Researcher: The target is an integrase, or possibly one domain of it, and the binder is a helical minibinder of 79 residues.

The target sequence is MQHYFLEQTKTELRLRNYSPKTVKSYLACLADFFAYLSDNPENFNLDKIKQYLLLKQSKGYAPQTVNLYLNAVKFFYYDVLKNCQKIDIKFAKTSKKLPIVLSRAEIALILDQIKNTKHWLMVALAYGAGLRVSEVVSLKAGDIQPDELTIHLKDAKGKKDRLTIIPEKLKNNLYSLVKDRDGGEPLFESERGGRLTERTAQAVFEKALKLSGLKKNATFHSLRHSFATHLLENGTDVRFVQELLGHANIRTTQIYTHVTNPAIKNIKSPF

The starting design is QSPIQRYFNLIFVKLMDHSEDIEENGFSEEIKEIVEKFMDEFNKLYEKYRSSGPSNEEEIMKELMEFFSKFQEFEEENQ

Computed backbone of the complex, before any changes:
């Protein structure tokens, strides 16, 4: 019974072009939810759904995590089972918090704590190019165009590749790192072989933050937040910032912007 | 950095994070369209801010807070 519904959910997620990471996350959430129910999941029970989510919240799960469980449950009932009964549950805590943004000075303090040159470059590039942690660790040598000061990010979902920018001050470091390497090789290699992991990248940042003495509860993702806001402050058009971050608006069927490689290449990194 | 620019920056990051959540969590097409409408409204307001002189900042701040309040209500209703 549980395996049947998990397979149906997997199929539906894949048909809608959900990322492999999202598919894995939703299936894990639903496996846990189905175990909690102990009953046929087709029997819609809003009170049990509420109790389940309140249990997760009471265990101290981050609001984003609780929302992930809620979204997975909603997808199952709405999209897999085609059930139209309302799941009217709110978690107000998530919407009340303001994100953490680091100043250029604070980023410099954090970077000063990183003595490993490869790790320093990884964190500097994540900020200077606005990369997700998953994107920075997945970079290959062939993705880097140092002469053009661009990175070609390939979308595993196959929708559209995007370009982002490289800080001019990192040009020579990146030249040295890609020199004489096959384009398919990981840009940031682990000592054990293969690419650095997301956890390693996050740990590097967390250690550097602690050593910097800064009292903000920043995370690796704060580097990407800071890239975005610093470009905005510099007068970069919001639509170009959205494009660099990979948030292209589907409704941009507007007659036209040639928001293409030439326009993007003229944007200077905040680093 | 002016206080109003700081609020624009923080609200932009919040919209950005919400768009990333949609990409990863697969919200309905209706929700995607609503979030895109919020992004379009934000862009217009920010362009108004950039083109305005200091005398209009109080009006723009009111509009920004109204925008943010609407977005927060949407987030709460659709979490």
């Amino acid at each position: 019974m549980q395996h049947y519904f998990l397979e149906q959910t997997k199929t539906e997620l894949r048909l809608r072009n959900y990322s492999p990471k999202t598919v894995k996350s939703y299936l894990a959430c639903l496996a846990d939810f189905f175990a909690y129910l102990s009953d046929n999941p087709e029997n819609f029970n809003l009170d049990k759904i509420k109790q389940y989510l309140l249990l997760k919240q009471s265990k101290g799960y981050a609001p984003q995590t609780v929302n992930l469980y809620l979204n997975a449950v909603k997808f199952f009932y709405y999209d897999v089972l085609k059930n139209c009964q309302k799941i009217d549950i709110k978690f107000a805590k998530t919407s009340k918090k303001l994100p953490i943004v680091l100043s250029r000075a604070e980023i410099a303090l954090i970077l000063d704590q990183i003595k490993n040159t490869k790790h320093w470059l990884m964190v500097a590039l994540a900020y200077g190019a606005g990369l997700r942690v998953s994107e920075v660790v997945s970079l290959k040598a062939g993705d880097i165009q140092p002469d053009e000061l661009t990175i070609h990010l390939k979308d595993a979902k196959g929708k559209k590749d995007r370009l982002t920018i490289i800080p001019e001050k990192l040009k020579n470091n990146l030249y040295s790192l890609v020199k004489d390497r096959d384009g398919g090789e990981p840009l940031f290699e682990s000592e054990r072989g293969g690419r650095l992991t997301e956890r390693t990248a996050q740990a590097v940042f967390e250690k550097a933050l602690k050593l910097s003495g800064l009292k903000k509860n920043a995370t690796f993702h704060s580097l990407r937040h800071s890239f975005a806001t610093h470009l905005l402050e510099n007068g970069t058009d919001v639509r170009f910032v959205q494009e660099l971050l990979g948030h292209a608006n589907i409704r941009t069927t507007q007659i036209y912007t040639h928001v293409t490689n030439p326009a993007i290449k003229n944007i200077k990194s905040p680093f | 950095q002016s206080p109003i620019q700081r609020y624009f920056n923080l609200i932009f990051v919040k919209l950005m994070d919400h768009s990333e959540d949609i990409e990863e969590n697969g919200f309905s097409e209706e929700i995607k369209e609503i979030v895109e409408k919020f992004m379009d409204e934000f862009n217009k307001l920010y362009e108004k801010y950039r083109s305005s002189g200091p005398s209009n900042e109080e009006e723009i701040m009111k509009e920004l807070m109204e925008f943010f309040s609407k977005f927060q209500e949407f987030e709460e209703e659709n979490q």

Where does the binder sit?

Modeller: Its first two helices lie against the target's helical stretch from H221 to L245 and the loops nearby. The site combines nonpolar residues such as L232 and V238 with histidines and charged side chains. Every structure and effect on binding here comes from computation, not experiment.

Researcher: Take the binder substitutions Q1D, K37S and F68L. Q1, at the N-terminus, grazes the target's E233, while K37 in helix 2 and F68 in helix 3 make no lasting target contact. Would this mutant be predicted to outdo the starting design?

Modeller: No, neither is predicted to bind better, so the starting design stays. D1 rests against the target's E233, putting like charges together, and S37 and L68 remain out of contact. A flexible chain end may tolerate that repulsion.

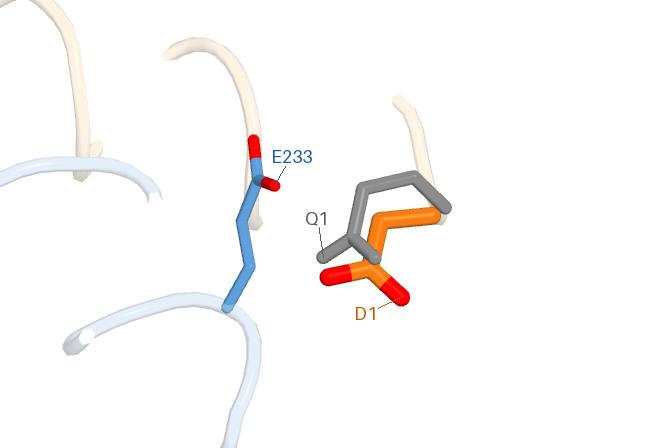
Q1D beside the target's E233, with the old side chain in gray, the new one in orange and target residues in blue. In every panel, a dashed line is a polar contact in that particular model; the text goes by what most predictions agree on, which may be fewer bonds.

Researcher: Next are S19G, E20W and N25I, all in helix 1. S19 lies against the target's H247. E20 touches the target's R132, hydrogen-bonds to H221 and H247, and forms a salt bridge with R224. N25 only brushes the target's Y26 and L68. Is the predicted effect enhancing, neutral or detrimental?

Modeller: Strongly detrimental in the prediction, so the mutant is dropped. W20 keeps only packing against the target's H247, G19 grazes I250, and I25 grazes Y18 and T22. The binder shifts, and its N9 loses a hydrogen bond to the target's E233. Removing an acid from a basic pocket is a plausible cause, but glycine also weakens helices, and the effects cannot be separated.

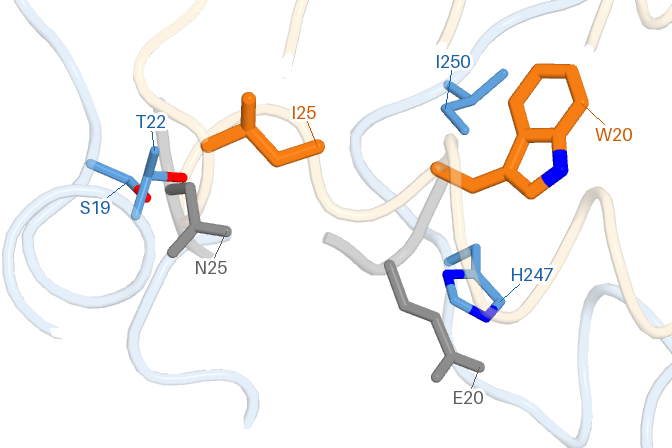
E20W and N25I with the target's S19, T22, H247 and I250.

Researcher: E47K is in helix 2. E47 forms a salt bridge with the target's R239 but also sits near its acidic D237. Is the modelled binding tighter, looser or the same?

Modeller: Tighter, as modelled, and this becomes the best design so far. K47 pairs with the target's D237, so a repulsion becomes an attraction, which probably outweighs the lost bridge to R239. The binder also shifts: its L10 reaches the target's P99 and its M16 reaches A228, while its D17 loses a hydrogen bond to H221.

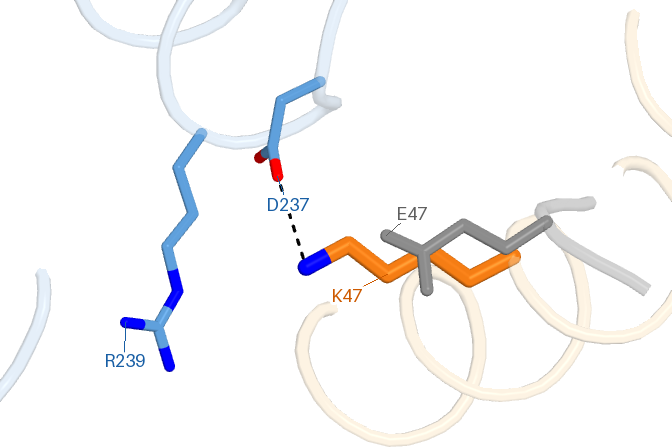
E47K with the target's D237 and R239.

Researcher: E33 in helix 2 has no persistent contact with the target. What happens to predicted binding with E33A?

Modeller: It likely stays put, and the substitution is not kept. A33 makes no contact either, so there seems to be little to gain or lose.

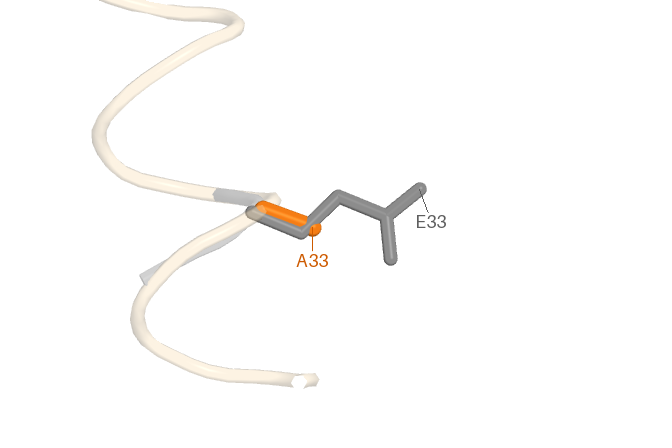
E33A, with no target residue near enough to be drawn.

Researcher: K14 in helix 1 also lacks a regular partner on the target. Is the K14M mutant expected to bind worse?

Modeller: No, about equally in the prediction, so lysine stays. M14 settles against the target's L98 and P99, and the binder shifts, bringing its R6 and Y7 into contact. Methionine suits that nonpolar patch, and the contacts do not explain why no benefit follows.

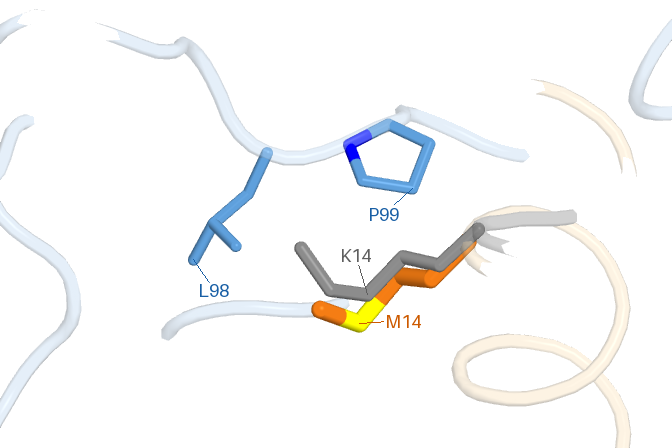
K14M with the target's L98 and P99.

Researcher: Consider M16G and E24D in helix 1, with K32R in helix 2. M16 lies against the target's A228, L245 and H247. E24 only skims the target's K157, and K32 its N249. Would the predictions prefer this mutant to the best design so far?

Modeller: No, the best design so far is predicted to bind far better, and it stays. G16 hardly reaches the target's H247 and I250. D24 gains a salt bridge with the target's K157, and R32 has no stable contact. The binder moves, and its E20 loses the hydrogen bond to the target's H247. Glycine probably leaves a cavity and loosens the helix, though its effect is not isolated.

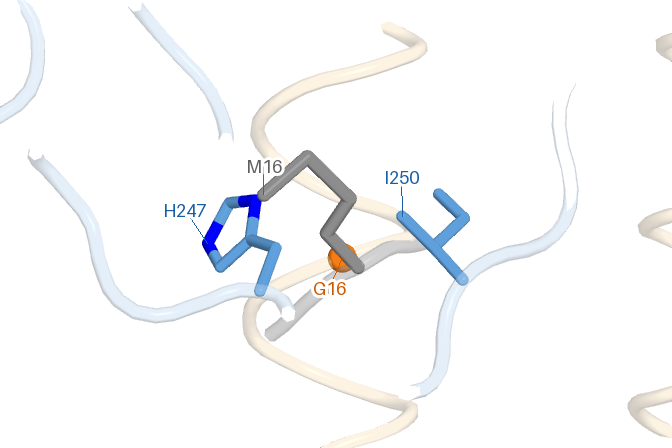
M16G with the target's H247 and I250.

Researcher: Now Q5M and Y7F in helix 1, with Y46H in helix 2. Q5 rests on the target's E233, and Y7 has no steady contact. Y46 lies against the target's L232 and hydrogen-bonds to its backbone. How would you classify the predicted effect on affinity?

Modeller: Enhancing, by prediction, and all three substitutions enter the best design so far. M5 touches the target's L232 as well as E233, and F7 stays out of contact. H46 keeps the backbone hydrogen bond and packing at the target's L232 and adds G235. The binder's N43 also gains a hydrogen bond to the backbone of the target's V238. Fuller coverage around L232 may be the reason, but no single substitution can take the credit.

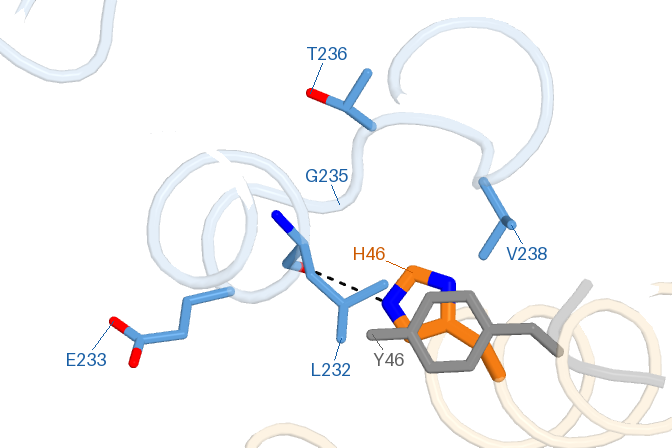
Y46H with the target's L232, E233, G235, T236 and V238.

Researcher: V13 in helix 1 nestles against the target's P99 and H225. What is the computed verdict on V13N?

Modeller: Computed binding is looser, so valine stays. N13 still touches the target's P99 and now hydrogen-bonds to H225. However, the binder's L10 loses the target's P99, and its M16 loses H225 and A228. The new hydrogen bond probably does not repay the cost of placing a polar amide amid nonpolar packing.

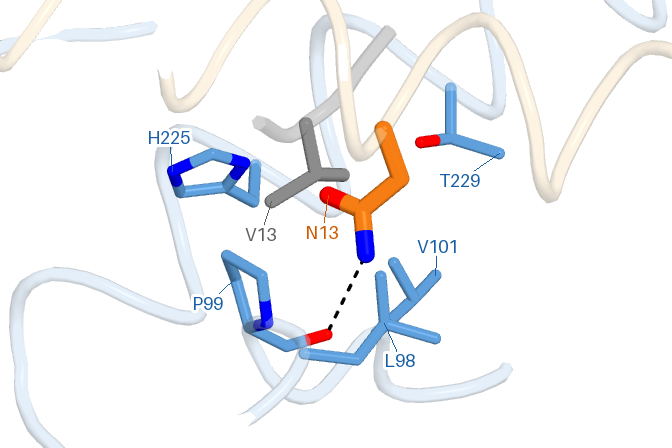
V13N with the target's L98, P99, V101, H225 and T229.

Researcher: The next mutant has R6E and N9A in helix 1, and M65Q in helix 3. N9 touches the target's T229 and hydrogen-bonds to its E233, whereas R6 and M65 have no lasting target contact. What happens to predicted binding?

Modeller: It likely goes down, and none is kept. A9 still touches the target's T229 but cannot hydrogen-bond to E233, and the binder's Q1 loses its bond to that residue too. E6 and Q65 stay out of contact. N9A is the natural suspect, though this mutant alone cannot show it.

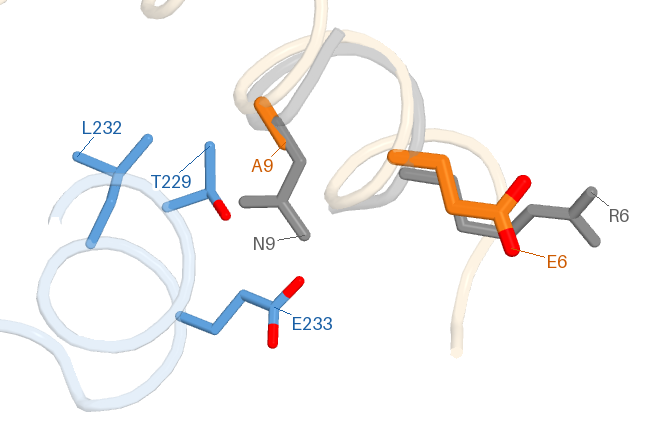
N9A and R6E with the target's T229, L232 and E233.

Researcher: Then take N9A alone, replacing the asparagine that meets the target's T229 and E233. Is it predicted to bind worse?

Modeller: Yes, worse in the prediction, so asparagine stays. Again A9 keeps the target's T229 and loses the hydrogen bond to E233. The binder's E36 and M39 also lose hold of the target's R239. This substitution is enough to do harm, which suggests that the amide helps anchor helix 1.

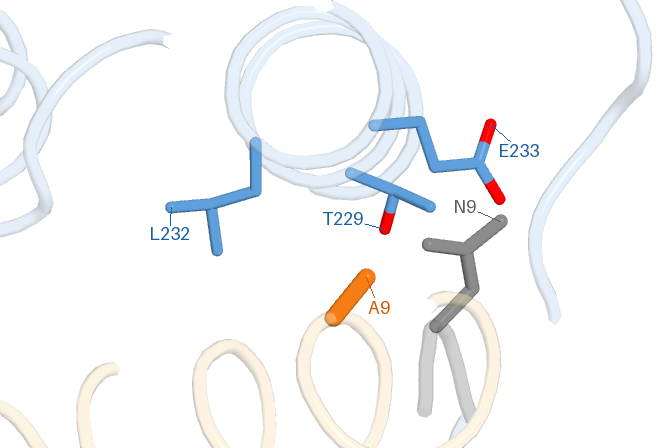
N9A with the target's T229, L232 and E233.

Researcher: M39 in helix 2 lies across the target's V238, R239 and Q242. Would M39S be favored over the best design so far?

Modeller: No, the best design so far is expected to bind better, and it keeps methionine. S39 only brushes the target's R239 and Q242 and no longer reaches V238. Serine is probably too short and polar to fill that space.

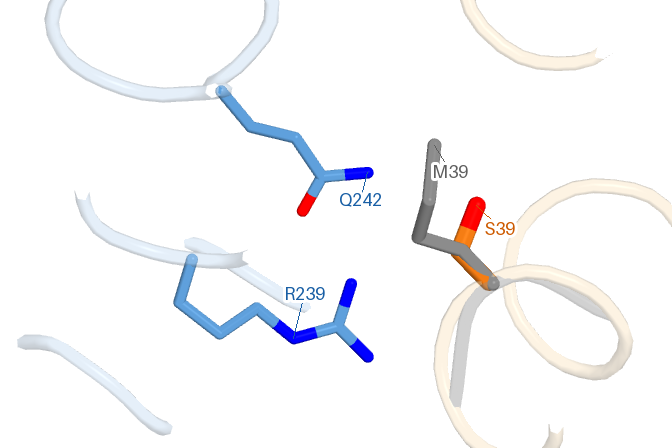
M39S with the target's R239 and Q242.

Researcher: Here N9A comes with E29D and H46Y, both in helix 2. N9 touches the target's T229 and bonds to E233, and E29 has no regular contact. H46 rests on the target's L232 and G235, bonding to the L232 backbone. Enhancing, neutral or detrimental, as modelled?

Modeller: The modelled effect is detrimental, and the mutant is set aside. The binder shifts, with A9 against the target's T229 and L232, and D29 still out of contact. Y46 bonds to the backbone of the target's T236 and touches V238. Since N9A is unfavorable by itself, the decline cannot be pinned on the return to tyrosine.

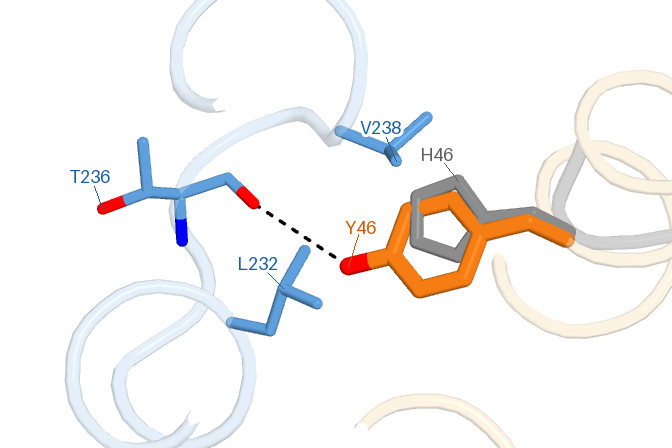
H46Y with the target's L232, T236 and V238.

Researcher: F12Y, S19A and E23I are all in helix 1. F12 sits among the target's A228, L232, V238 and V241. S19 touches the target's H247, and E23 hydrogen-bonds to the backbone of its A248. Is predicted binding tighter, looser or the same?

Modeller: It is predicted to be looser, so none carries forward. Y12 keeps the same neighbors, while A19 and I23 both lie against the target's H247. The bond to the target's A248 is gone, and the binder's E36 and M39 lose the target's R239. A hydroxyl in a nonpolar pocket could be costly, as could the missing hydrogen bond, but neither is isolated.

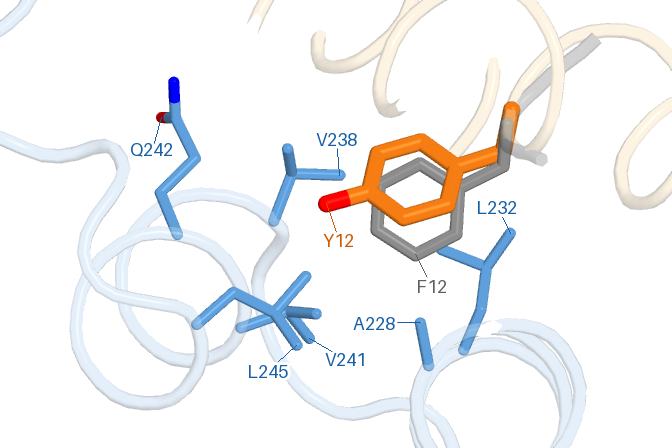
F12Y with the target's A228, L232, V238, V241, Q242 and L245.

Researcher: What is expected of binding with H46I alone? H46 touches the target's L232 and G235 and bonds to the L232 backbone.

Modeller: Predicted binding likely stays put, and histidine remains. I46 keeps only the packing on the target's L232. The binder's R50 now hydrogen-bonds to the backbone of the target's L232 and T236, which may compensate for the bond that isoleucine cannot make.

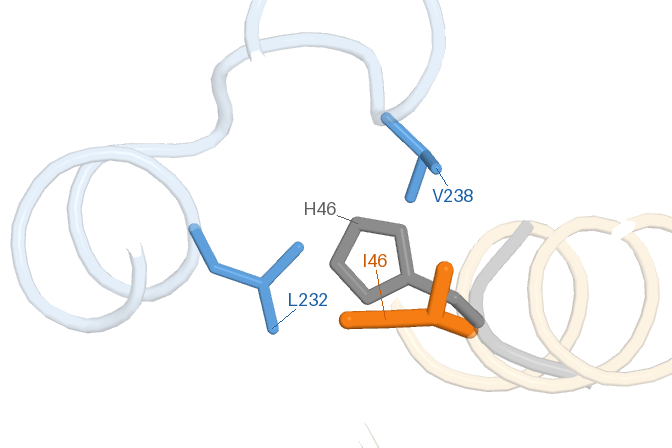
H46I with the target's L232 and V238.

Researcher: Take M16L in helix 1, G26N in the following loop and D40E in helix 2. M16 touches the target's H225, A228, L245 and H247, and G26 has no steady contact. D40 forms salt bridges with the target's R239 and R251. Is this mutant going to bind worse in the prediction?

Modeller: No, predicted binding is about equal, and the best design so far stands. L16 keeps the target's L245 and H247, N26 makes no contact, and E40 merely grazes the target's R251. Leucine may preserve enough nonpolar bulk, but the contacts do not explain why the lost salt bridges cost so little.

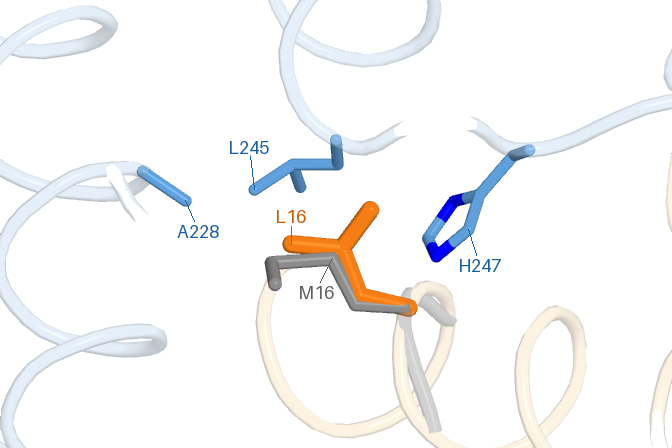
M16L with the target's A228, L245 and H247.

Researcher: Which design is best overall?

Modeller: The one carrying Q5M, Y7F, Y46H and E47K. It is predicted to bind far better than the starting design, with a confidently modelled interface.

Its sequence is QSPIMRFFNLIFVKLMDHSEDIEENGFSEEIKEIVEKFMDEFNKLHKKYRSSGPSNEEEIMKELMEFFSKFQEFEEENQ

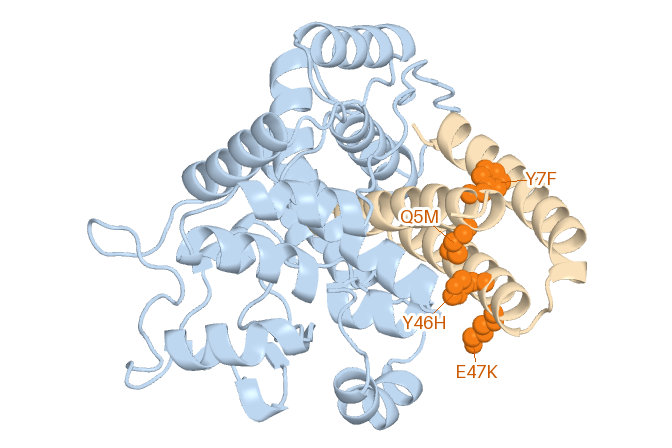
The final complex, with the target in pale blue, the binder in pale orange and the side chains that differ from the start as orange spheres.

Researcher: What does this target want from a binder?

Modeller: The predictions favor a nonpolar core with well-matched polar residues around it. Single substitutions give the clearest evidence. They favor lysine at binder position 47 facing the target's D237, asparagine at 9 bonding to E233, nonpolar valine at 13 against P99 and H225, and a long nonpolar side chain at 39 across V238, R239 and Q242.

Combined substitutions suggest, less firmly, keeping the binder's F12 in the pocket around the target's L232 and V238, methionine or leucine at 16 against L245, and an acid at 20 near R132 and R224. Binder position 46 accepts histidine or isoleucine against the target's L232.

The predictions argue against an acid facing the target's D237, small or polar replacements in the core and, more tentatively, glycine within helix 1. An added contact does not by itself mean better predicted binding, as the binder's M14 and N13 show.